Engineer: The target is a bacterial hydrogenase expression/formation protein.

Target sequence: MRGEGGMGRLGSPKVVVVGVGNLLMGDDGMGIWVAEELRKAELPDEVLVLDGGTALLDVLEEVEGAERLVIVDAMSGDGPPGTVYVLSSDDFGKRKGKFSLHDMGVAEMLELGRLTYRIPEDVVLVGVEPEHVGPGIGLSRTLREKLQEVVRVVAEVARNSNRICREGT

Starting minibinder: MVRLRIEVLNRSVVIEVPEFESPDEEEEVEVTGRDSDGNRVTLFYTVYKDEDGEYRKKPPAAIIDLQ

Modelled complex:
């Protein structure tokens, strides 16, 4: 029964953070490590953090009704290892030739998920440039050293507030 | 030109964008600087005019070089 653990929380979480990746493939596990660390942080009650593993679709029911979905994954772009990319799903689509997610199923799972669940339109991808992807448990030294900073970036995205103030005339 | 003030990278930045004539017009504005931890950050804002004629920005794309 979905309500037993959560009925005191004024409904669905406003923000859901999902770490995705494969812990057995080196830096491809980055999203999972970030999610594990983020759960240790003091986050607002409206933020839910999930381990999506390699099967994002399996957790999309938990996303239903949220205002923002944040997906954390290893992502290749032209930056050095450890570079962080923060992109809306729309930004990612516009720049598809420049960025690639290491979890190849994310876009497809979101499309399939929208057929069944109310996934928010506000989807943010937080990507981390890997150093090494290949068989083996654990992050490269570069990504381990940057893990806490990435966690802080994701926490900020989860708290997001943006404004433009018009200056003078 | 319209001057807009945005709060970004722990500072106030004034940007200038064209006066938009149609709702399909957008301007991407790049802001580069450092965050409070000293990381080099490049932000790409899309600025547009909403239905009420107010200038808005979309949440930016960001590239963050962690130190």
């Amino acid at each position: 029964m979905r309500g037993e653990g959560g009925m005191g929380r004024l409904g669905s979480p406003k923000v859901v953070v999902v770490g995705v990746g494969n812990l057995l493939m080196g830096d491809d596990g980055m999203g999972i490590w970030v999610a594990e660390e983020l759960r240790k942080a003091e986050l607002p009650d409206e933020v839910l953090v999930l381990d999506g593993g390699t099967a994002l679709l399996d957790v999309l029911e938990e996303v239903e009704g949220a205002e923002r979905l944040v997906i954390v994954d290893a992502m290749s772009g032209d930056g050095p290892p450890g570079t962080v990319y923060v992109l809306s799903s729309d930004d990612f689509g516009k720049r598809k030739g420049k960025f690639s997610l290491h979890d190849m199923g994310v876009a497809e799972m979101l499309e399939l998920g929208r057929l069944t669940y109310r996934i928010p339109e506000d989807v943010v991808l937080v990507g981390v440039e890997p150093e090494h992807v290949g068989p083996g448990i654990g992050l490269s030294r570069t990504l381990r050293e940057k893990l806490q900073e990435v966690v802080r970036v994701v926490a900020e995205v989860a708290r997001n507030s943006n404004r433009i103030c018009r200056e003078g005339t | 030109m319209v001057r807009l003030r945005i709060e970004v990278l722990n500072r106030s930045v004034v940007i200038e964008v064209p006066e938009f004539e149609s709702p399909d017009e957008e301007e991407e504005v790049e802001v580069t600087g450092r965050d409070s931890d000293g990381n080099r950050v490049t932000l790409f804002y899309t600025v547009y005019k909403d239905e009420d004629g107010e200038y808005r920005k979309k949440p930016p794309a960001a590239i963050i070089d962690l130190q």

Analyst: Every structure and effect here is a prediction, and none rests on a binding measurement.

Engineer: What does Y55N do, in the binder's fifth strand?

Analyst: It is predicted to impair binding. Tyr55 has no lasting contact with the target, yet with asparagine the model cannot place the binder reliably. The aromatic ring may support the binder's own fold.

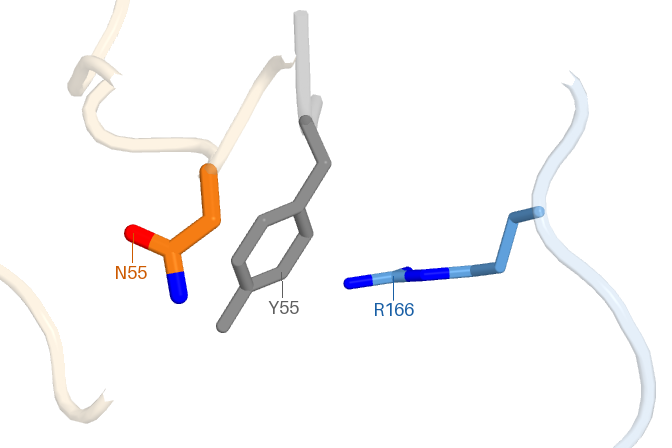
Y55N laid onto the earlier pose near Arg166, with the old side chain gray, the new one orange and target residues blue. Throughout, dashed lines are the polar contacts of just the one model drawn; only those that persist from model to model count as bonds in the text.

Engineer: And D37N, in a binder loop?

Analyst: That is expected to hurt badly. Asp37 sits near the target's Glu149, a like charge, so neutralizing it looks attractive, but the pose becomes uncertain. The target's Arg152 is also nearby, and the negative charge may be worth more than the repulsion costs.

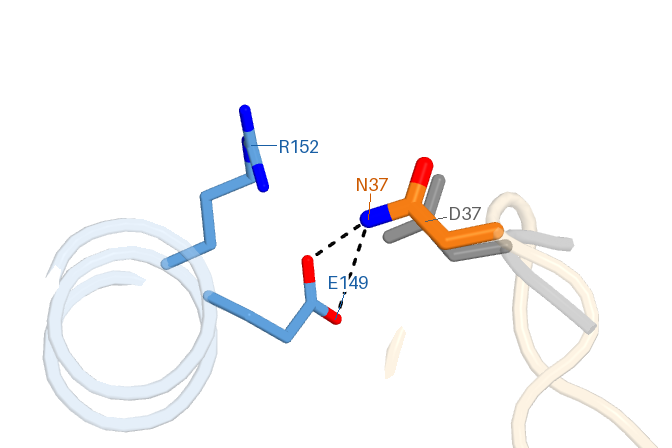
D37N with the target's Glu149 and Arg152.

Engineer: What about L4A, in the first strand?

Analyst: By the model, this variant is far less likely to bind. Leu4 has no stable hold on the target, and with alanine no dependable pose emerges. Removing so much hydrophobic bulk could loosen the binder's core.

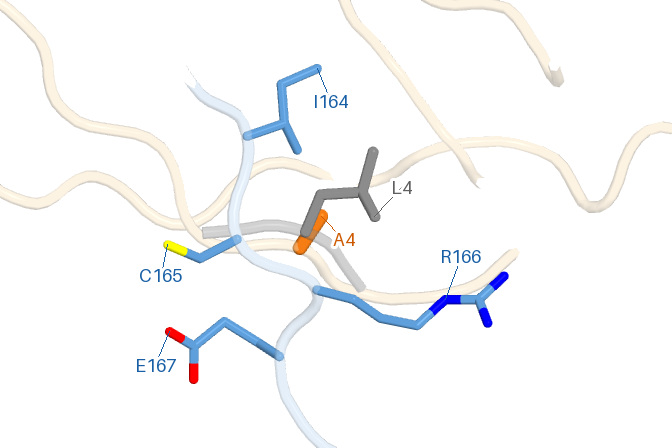
L4A laid onto the earlier pose beside target residues Ile164 to Glu167.

Engineer: How does R3I fare, next door?

Analyst: It is predicted to impair binding severely. Arg3 has no consistent target partner, but replacing its charge with a branched hydrocarbon leaves the complex unresolved. The contacts do not explain this.

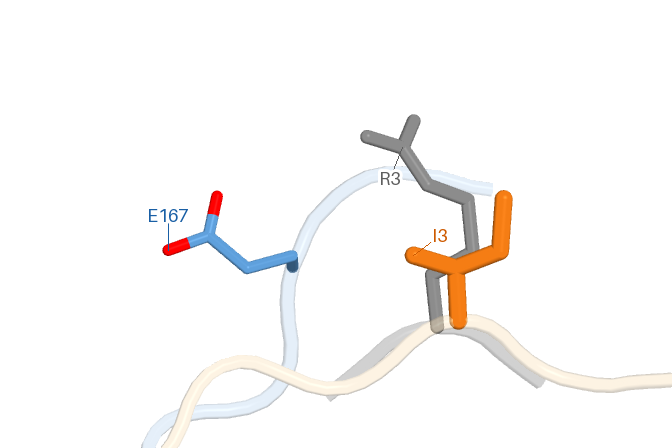
R3I laid onto the earlier pose near the target's Glu167.

Engineer: And V2H, on the same strand?

Analyst: Expect it to hurt a great deal. Val2 makes no persistent target contact, and the histidine variant has no trustworthy placement. Valine favors strands, so a larger, polar ring may disturb the binder itself.

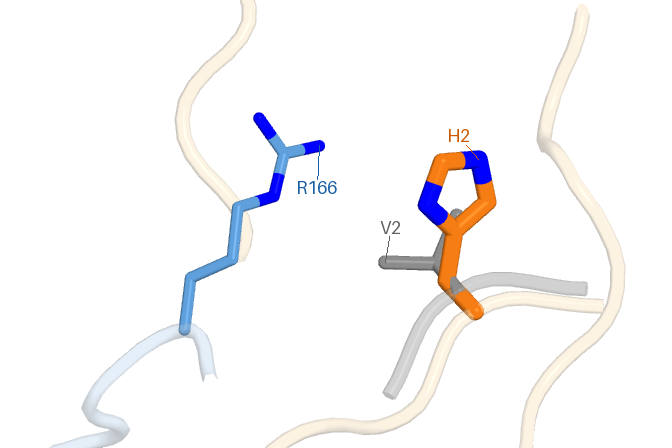
V2H laid onto the earlier pose near the target's Arg166.

Engineer: What happens with I63V, in the fifth strand?

Analyst: Binding becomes much less likely, by the model. Ile63 rests against the target's Tyr85, whereas with valine the docking is uncertain. Valine is only one carbon smaller, which suggests that isoleucine's full reach matters against this ring.

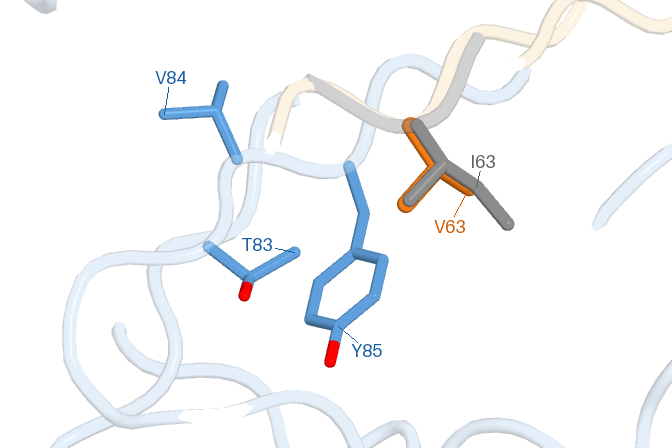
I63V with the target's Thr83, Val84 and Tyr85.

Engineer: What about P60N, earlier in that strand?

Analyst: It is predicted to improve binding, and becomes the baseline. Pro60 only grazes the target's Val86 and Asp91. Asn60 lies against Asp91, and its backbone hydrogen-bonds to the target's Ser88, including a backbone-to-backbone bond. The pose shifts, bringing the binder's Pro59 against the target's Ile164. Proline has no backbone NH to donate, so replacing it probably lets the strands pair further.

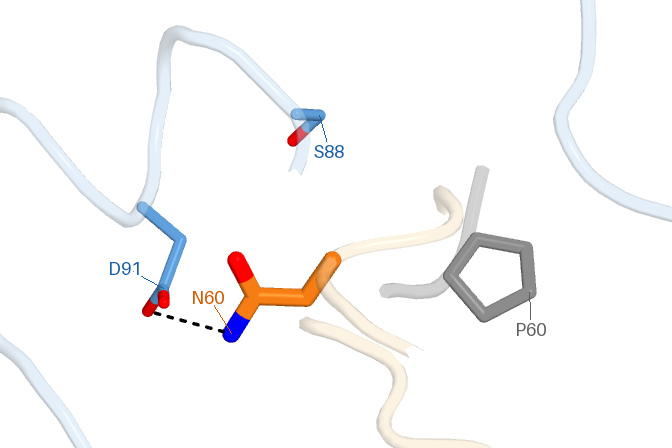
P60N with the target's Ser88 and Asp91, the old binder laid onto the new pose.

Engineer: With Asn60 in place, what does F44Y do in the fourth strand?

Analyst: Predicted binding is about the same, so Phe44 stays. Both rings meet the target's Phe99, and tyrosine also reaches its Lys98. The hydroxyl seems tolerated, but the extra contact brings no clear benefit.

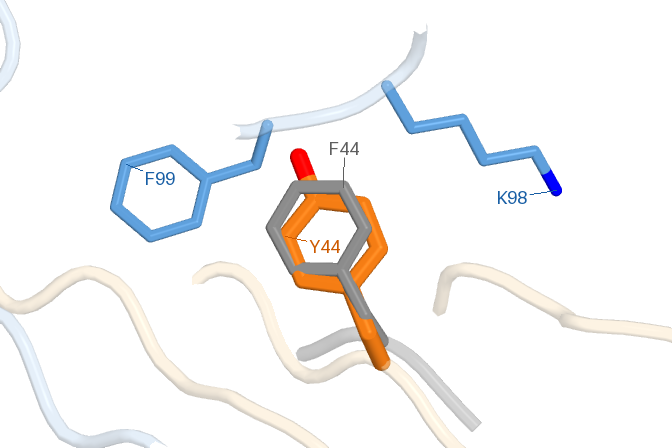
F44Y with the target's Lys98 and Phe99.

Engineer: And R5Y, in the first strand?

Analyst: It is expected neither to help nor to hurt, and is not kept. Neither arginine nor tyrosine engages the target steadily here. Elsewhere, the binder's Ala61 gains contact with the target's Phe99, to no evident advantage.

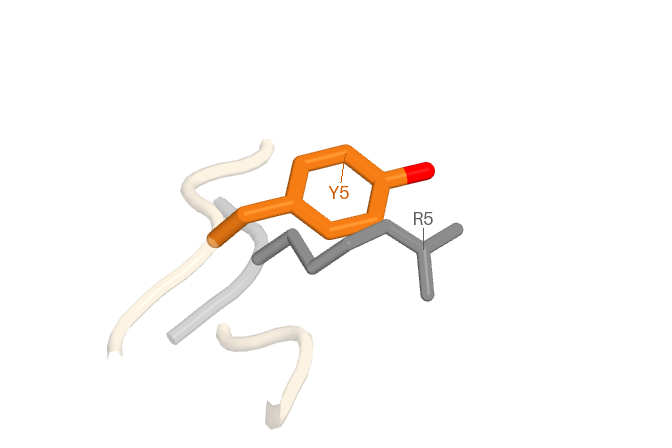
R5Y, with no target residue close enough to be drawn.

Engineer: How does N60E compare with the baseline?

Analyst: It is far less likely to bind, by the model. Asn60 bonds to the target's Ser88 and touches Asp91, while the glutamate variant cannot be placed with confidence. Glutamate still has a backbone NH, so the likelier problem is its negative charge beside Asp91.

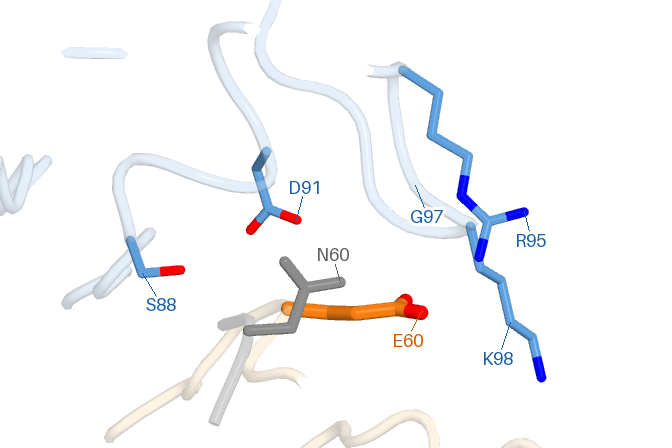
N60E among the target's Ser88, Asp91, Arg95, Gly97 and Lys98.

Engineer: What about K57Y, in the fifth strand?

Analyst: That is predicted to impair binding sharply. Lys57 has no regular target contact, whereas Tyr57 hydrogen-bonds to the backbone of the target's Ser161 and leans on Asn162 and Ile164. The pose moves, and the binder's Arg3 and Leu4 engage the target's tail. Meanwhile, the binder's Leu43 and Pro59 lose the target's Cys165 and Ile164, respectively. The new contacts apparently come at the cost of a better arrangement.

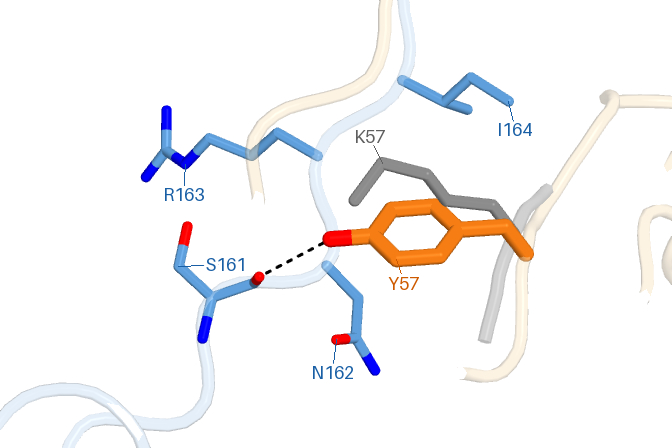
K57Y with target residues Ser161 to Ile164, the old binder laid onto the new pose.

Engineer: What does F44L do?

Analyst: It is expected to hurt considerably. Phe44 sits against the target's Phe99, and leucine yields no reliable complex. Since tyrosine is tolerated, this spot seems to need a broad aromatic ring, with hydrophobicity alone falling short.

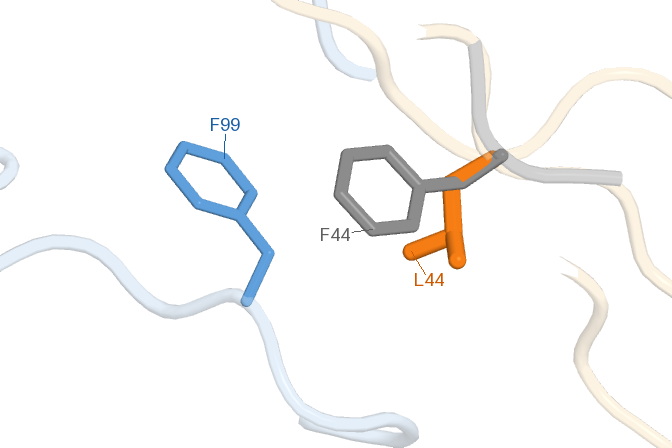
F44L laid onto the earlier pose beside the target's Phe99.

Engineer: And I64V, in the fifth strand?

Analyst: The model makes this variant much less likely to bind. Val64 retains the backbone hydrogen bond to the target's Val84, but loses isoleucine's packing against both Val84 and Val153. A new contact between the binder's Phe44 and the target's Lys98 does not compensate. Strand pairing evidently needs a side chain that fills the adjacent hydrophobic patch.

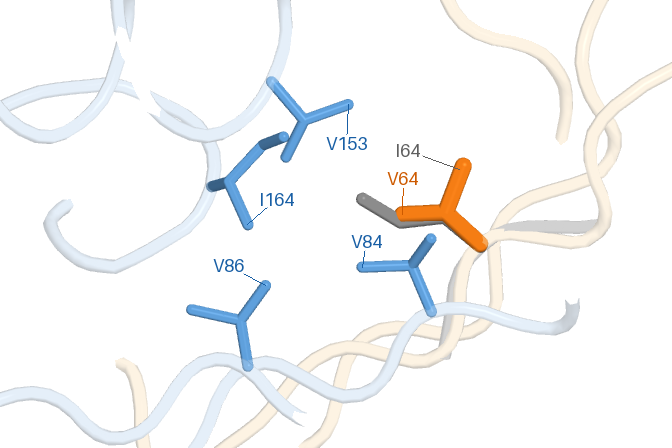
I64V with the target's Val84, Val86, Val153 and Ile164.

Engineer: How about N60S?

Analyst: Predicted binding hardly changes, and Asn60 remains. Serine keeps the backbone-to-backbone bond with the target's Ser88, while giving up the other bond to it and the contact with Asp91. That points to backbone pairing as the main contribution here.

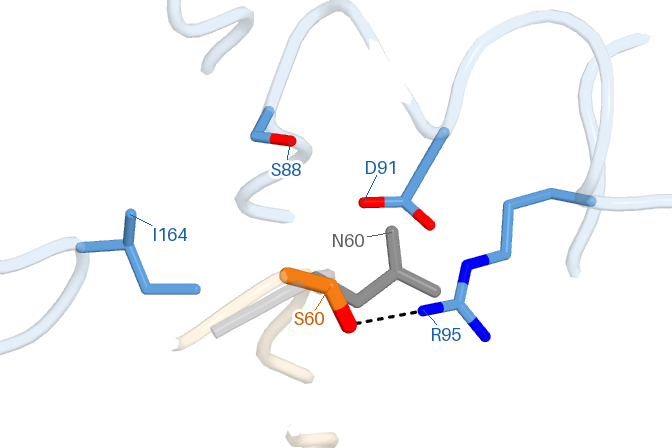
N60S with the target's Ser88, Asp91, Arg95 and Ile164.

Engineer: What comes of K57R?

Analyst: It is predicted to impair binding. The positive charge is preserved, and neither side chain holds a steady contact with the target, so the contacts offer no explanation.

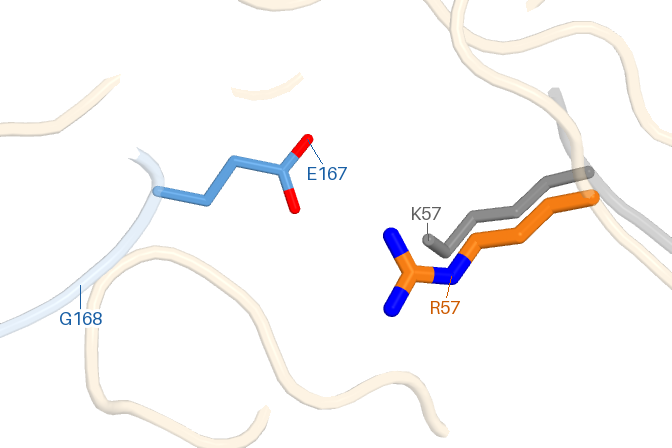
K57R near the target's Glu167 and Gly168.

Engineer: And N60R?

Analyst: By the model it is about as likely to bind, so the baseline stands. Arg60 keeps both bonds to the target's Ser88, forms a salt bridge with Asp91, and touches Asp90, hydrogen-bonding to its backbone. The binder's Phe44 and Ala61 also gain the target's Lys98 and Phe99, respectively. Perhaps exposure to water and the cost of fixing a flexible side chain offset these additions.

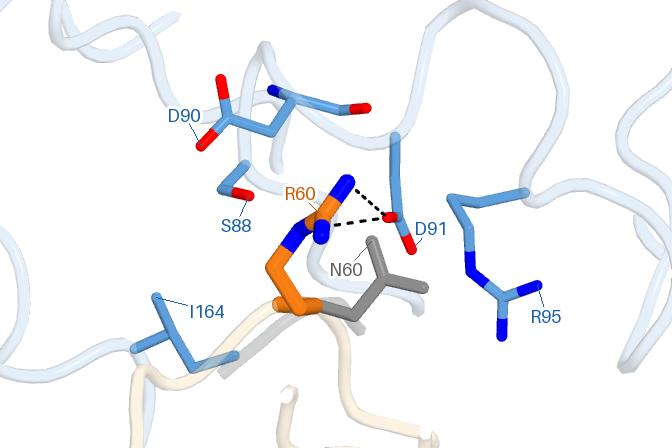
N60R with the target's Ser88, Asp90, Asp91, Arg95 and Ile164.

Engineer: What does Y45M do, in the fourth strand?

Analyst: It is expected to hurt greatly. Tyr45 only brushes the target's Glu167, and methionine makes no lasting contact. The pose shifts, with the binder's Leu9 meeting the target's Val86 and Val157, and its Asn10 meeting Glu156. The binder's Leu43 loses the target's Cys165, and Ile64 no longer nestles against Val84. The ring may brace the surface that presents those side chains.

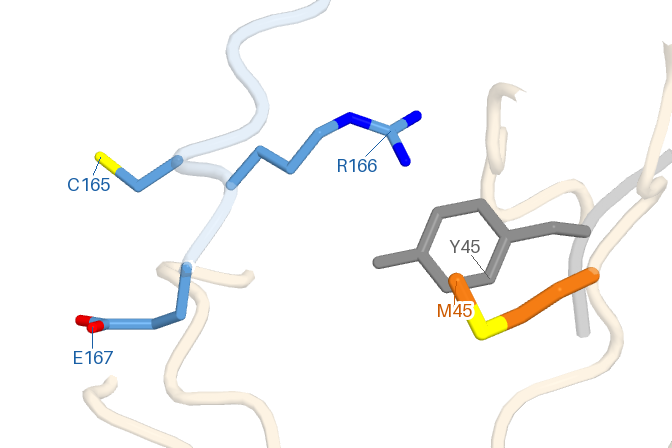
Y45M with the target's Cys165, Arg166 and Glu167.

Engineer: What about L9F, in the loop after the first strand?

Analyst: The substitution is predicted to improve binding and joins Asn60 in the baseline. Leu9 has no stable target contact, but Phe9 lies against the target's Glu167 and forms a backbone-to-backbone hydrogen bond with it. The binder's Val8 also meets Glu167, and its Glu28 touches and hydrogen-bonds to the target's Lys98. The broad ring may settle the target's tail where the backbones can pair.

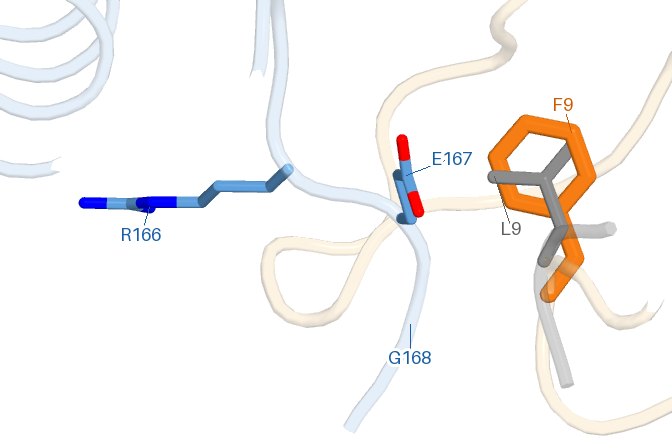
L9F with the target's Arg166, Glu167 and Gly168.

Engineer: And E7L, in the first strand?

Analyst: Binding is far less likely, by the model, so Glu7 stays. Glutamate has no steady partner, while leucine reaches the target's Cys165. The pose shifts and the binder's Asn60 gains contact with the target's Asp91, but Val8 and Phe9 both lose the target's Glu167, backbone bond included. The new hydrophobic contact seems to displace a more useful grip on the tail.

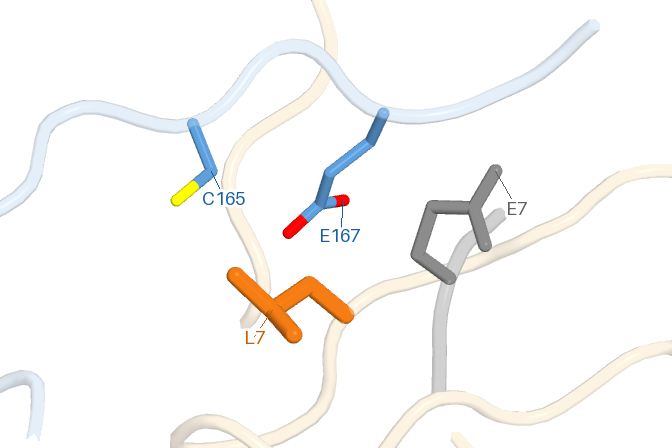
E7L with the target's Cys165 and Glu167, the old binder laid onto the new pose.

Engineer: Which design comes out best overall?

Analyst: The one carrying P60N and L9F. It is predicted to bind far better than the starting design, with a confidently modelled interface.

Final sequence: MVRLRIEVFNRSVVIEVPEFESPDEEEEVEVTGRDSDGNRVTLFYTVYKDEDGEYRKKPNAAIIDLQ

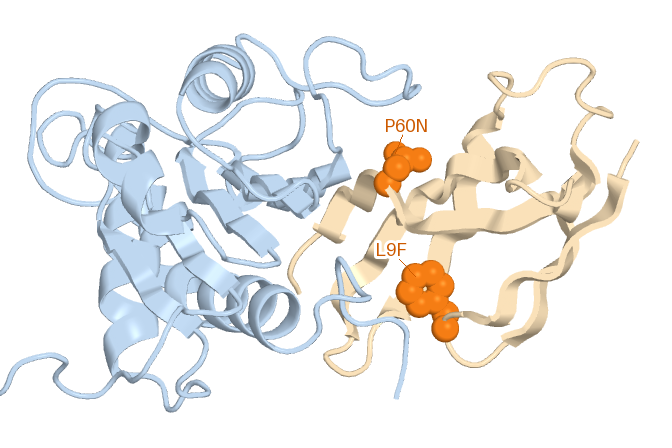
The final complex, target pale blue and binder pale orange, with side chains that differ from the start as orange spheres.

Engineer: So what does this target want from a binder?

Analyst: The predictions favor strand pairing, with the backbones of binder positions 60, 62 and 64 bonded to the target's Ser88, Val86 and Val84. At 60, asparagine, serine and arginine all serve, while proline and especially glutamate are disfavored.

Beside that pairing they favor well-filled hydrophobic contacts. The binder's Ile63 meets the target's Tyr85 and Phe99, and Ile64 meets Val84 and Val153, with valine apparently too small at either position. The binder's Leu66 also covers Val84, and position 44 wants an aromatic ring against Phe99.

The target's tail, from Ile164 to Glu167, is held by the binder's Val8, Phe9, Leu43 and Pro59, with phenylalanine preferred over leucine at 9. Acidic binder residues complete the final model: Glu28 forms a salt bridge with the target's Arg95, and Asp37 with Arg152 and Arg166.

The predictions argue against neutralizing Asp37, and against adding contacts that shift the pose at the expense of existing ones, as Tyr57 and Leu7 do. They also favor keeping the binder's Val2, Arg3, Leu4, Tyr45, Tyr55 and Lys57, since a residue with little target contact is not necessarily free to change.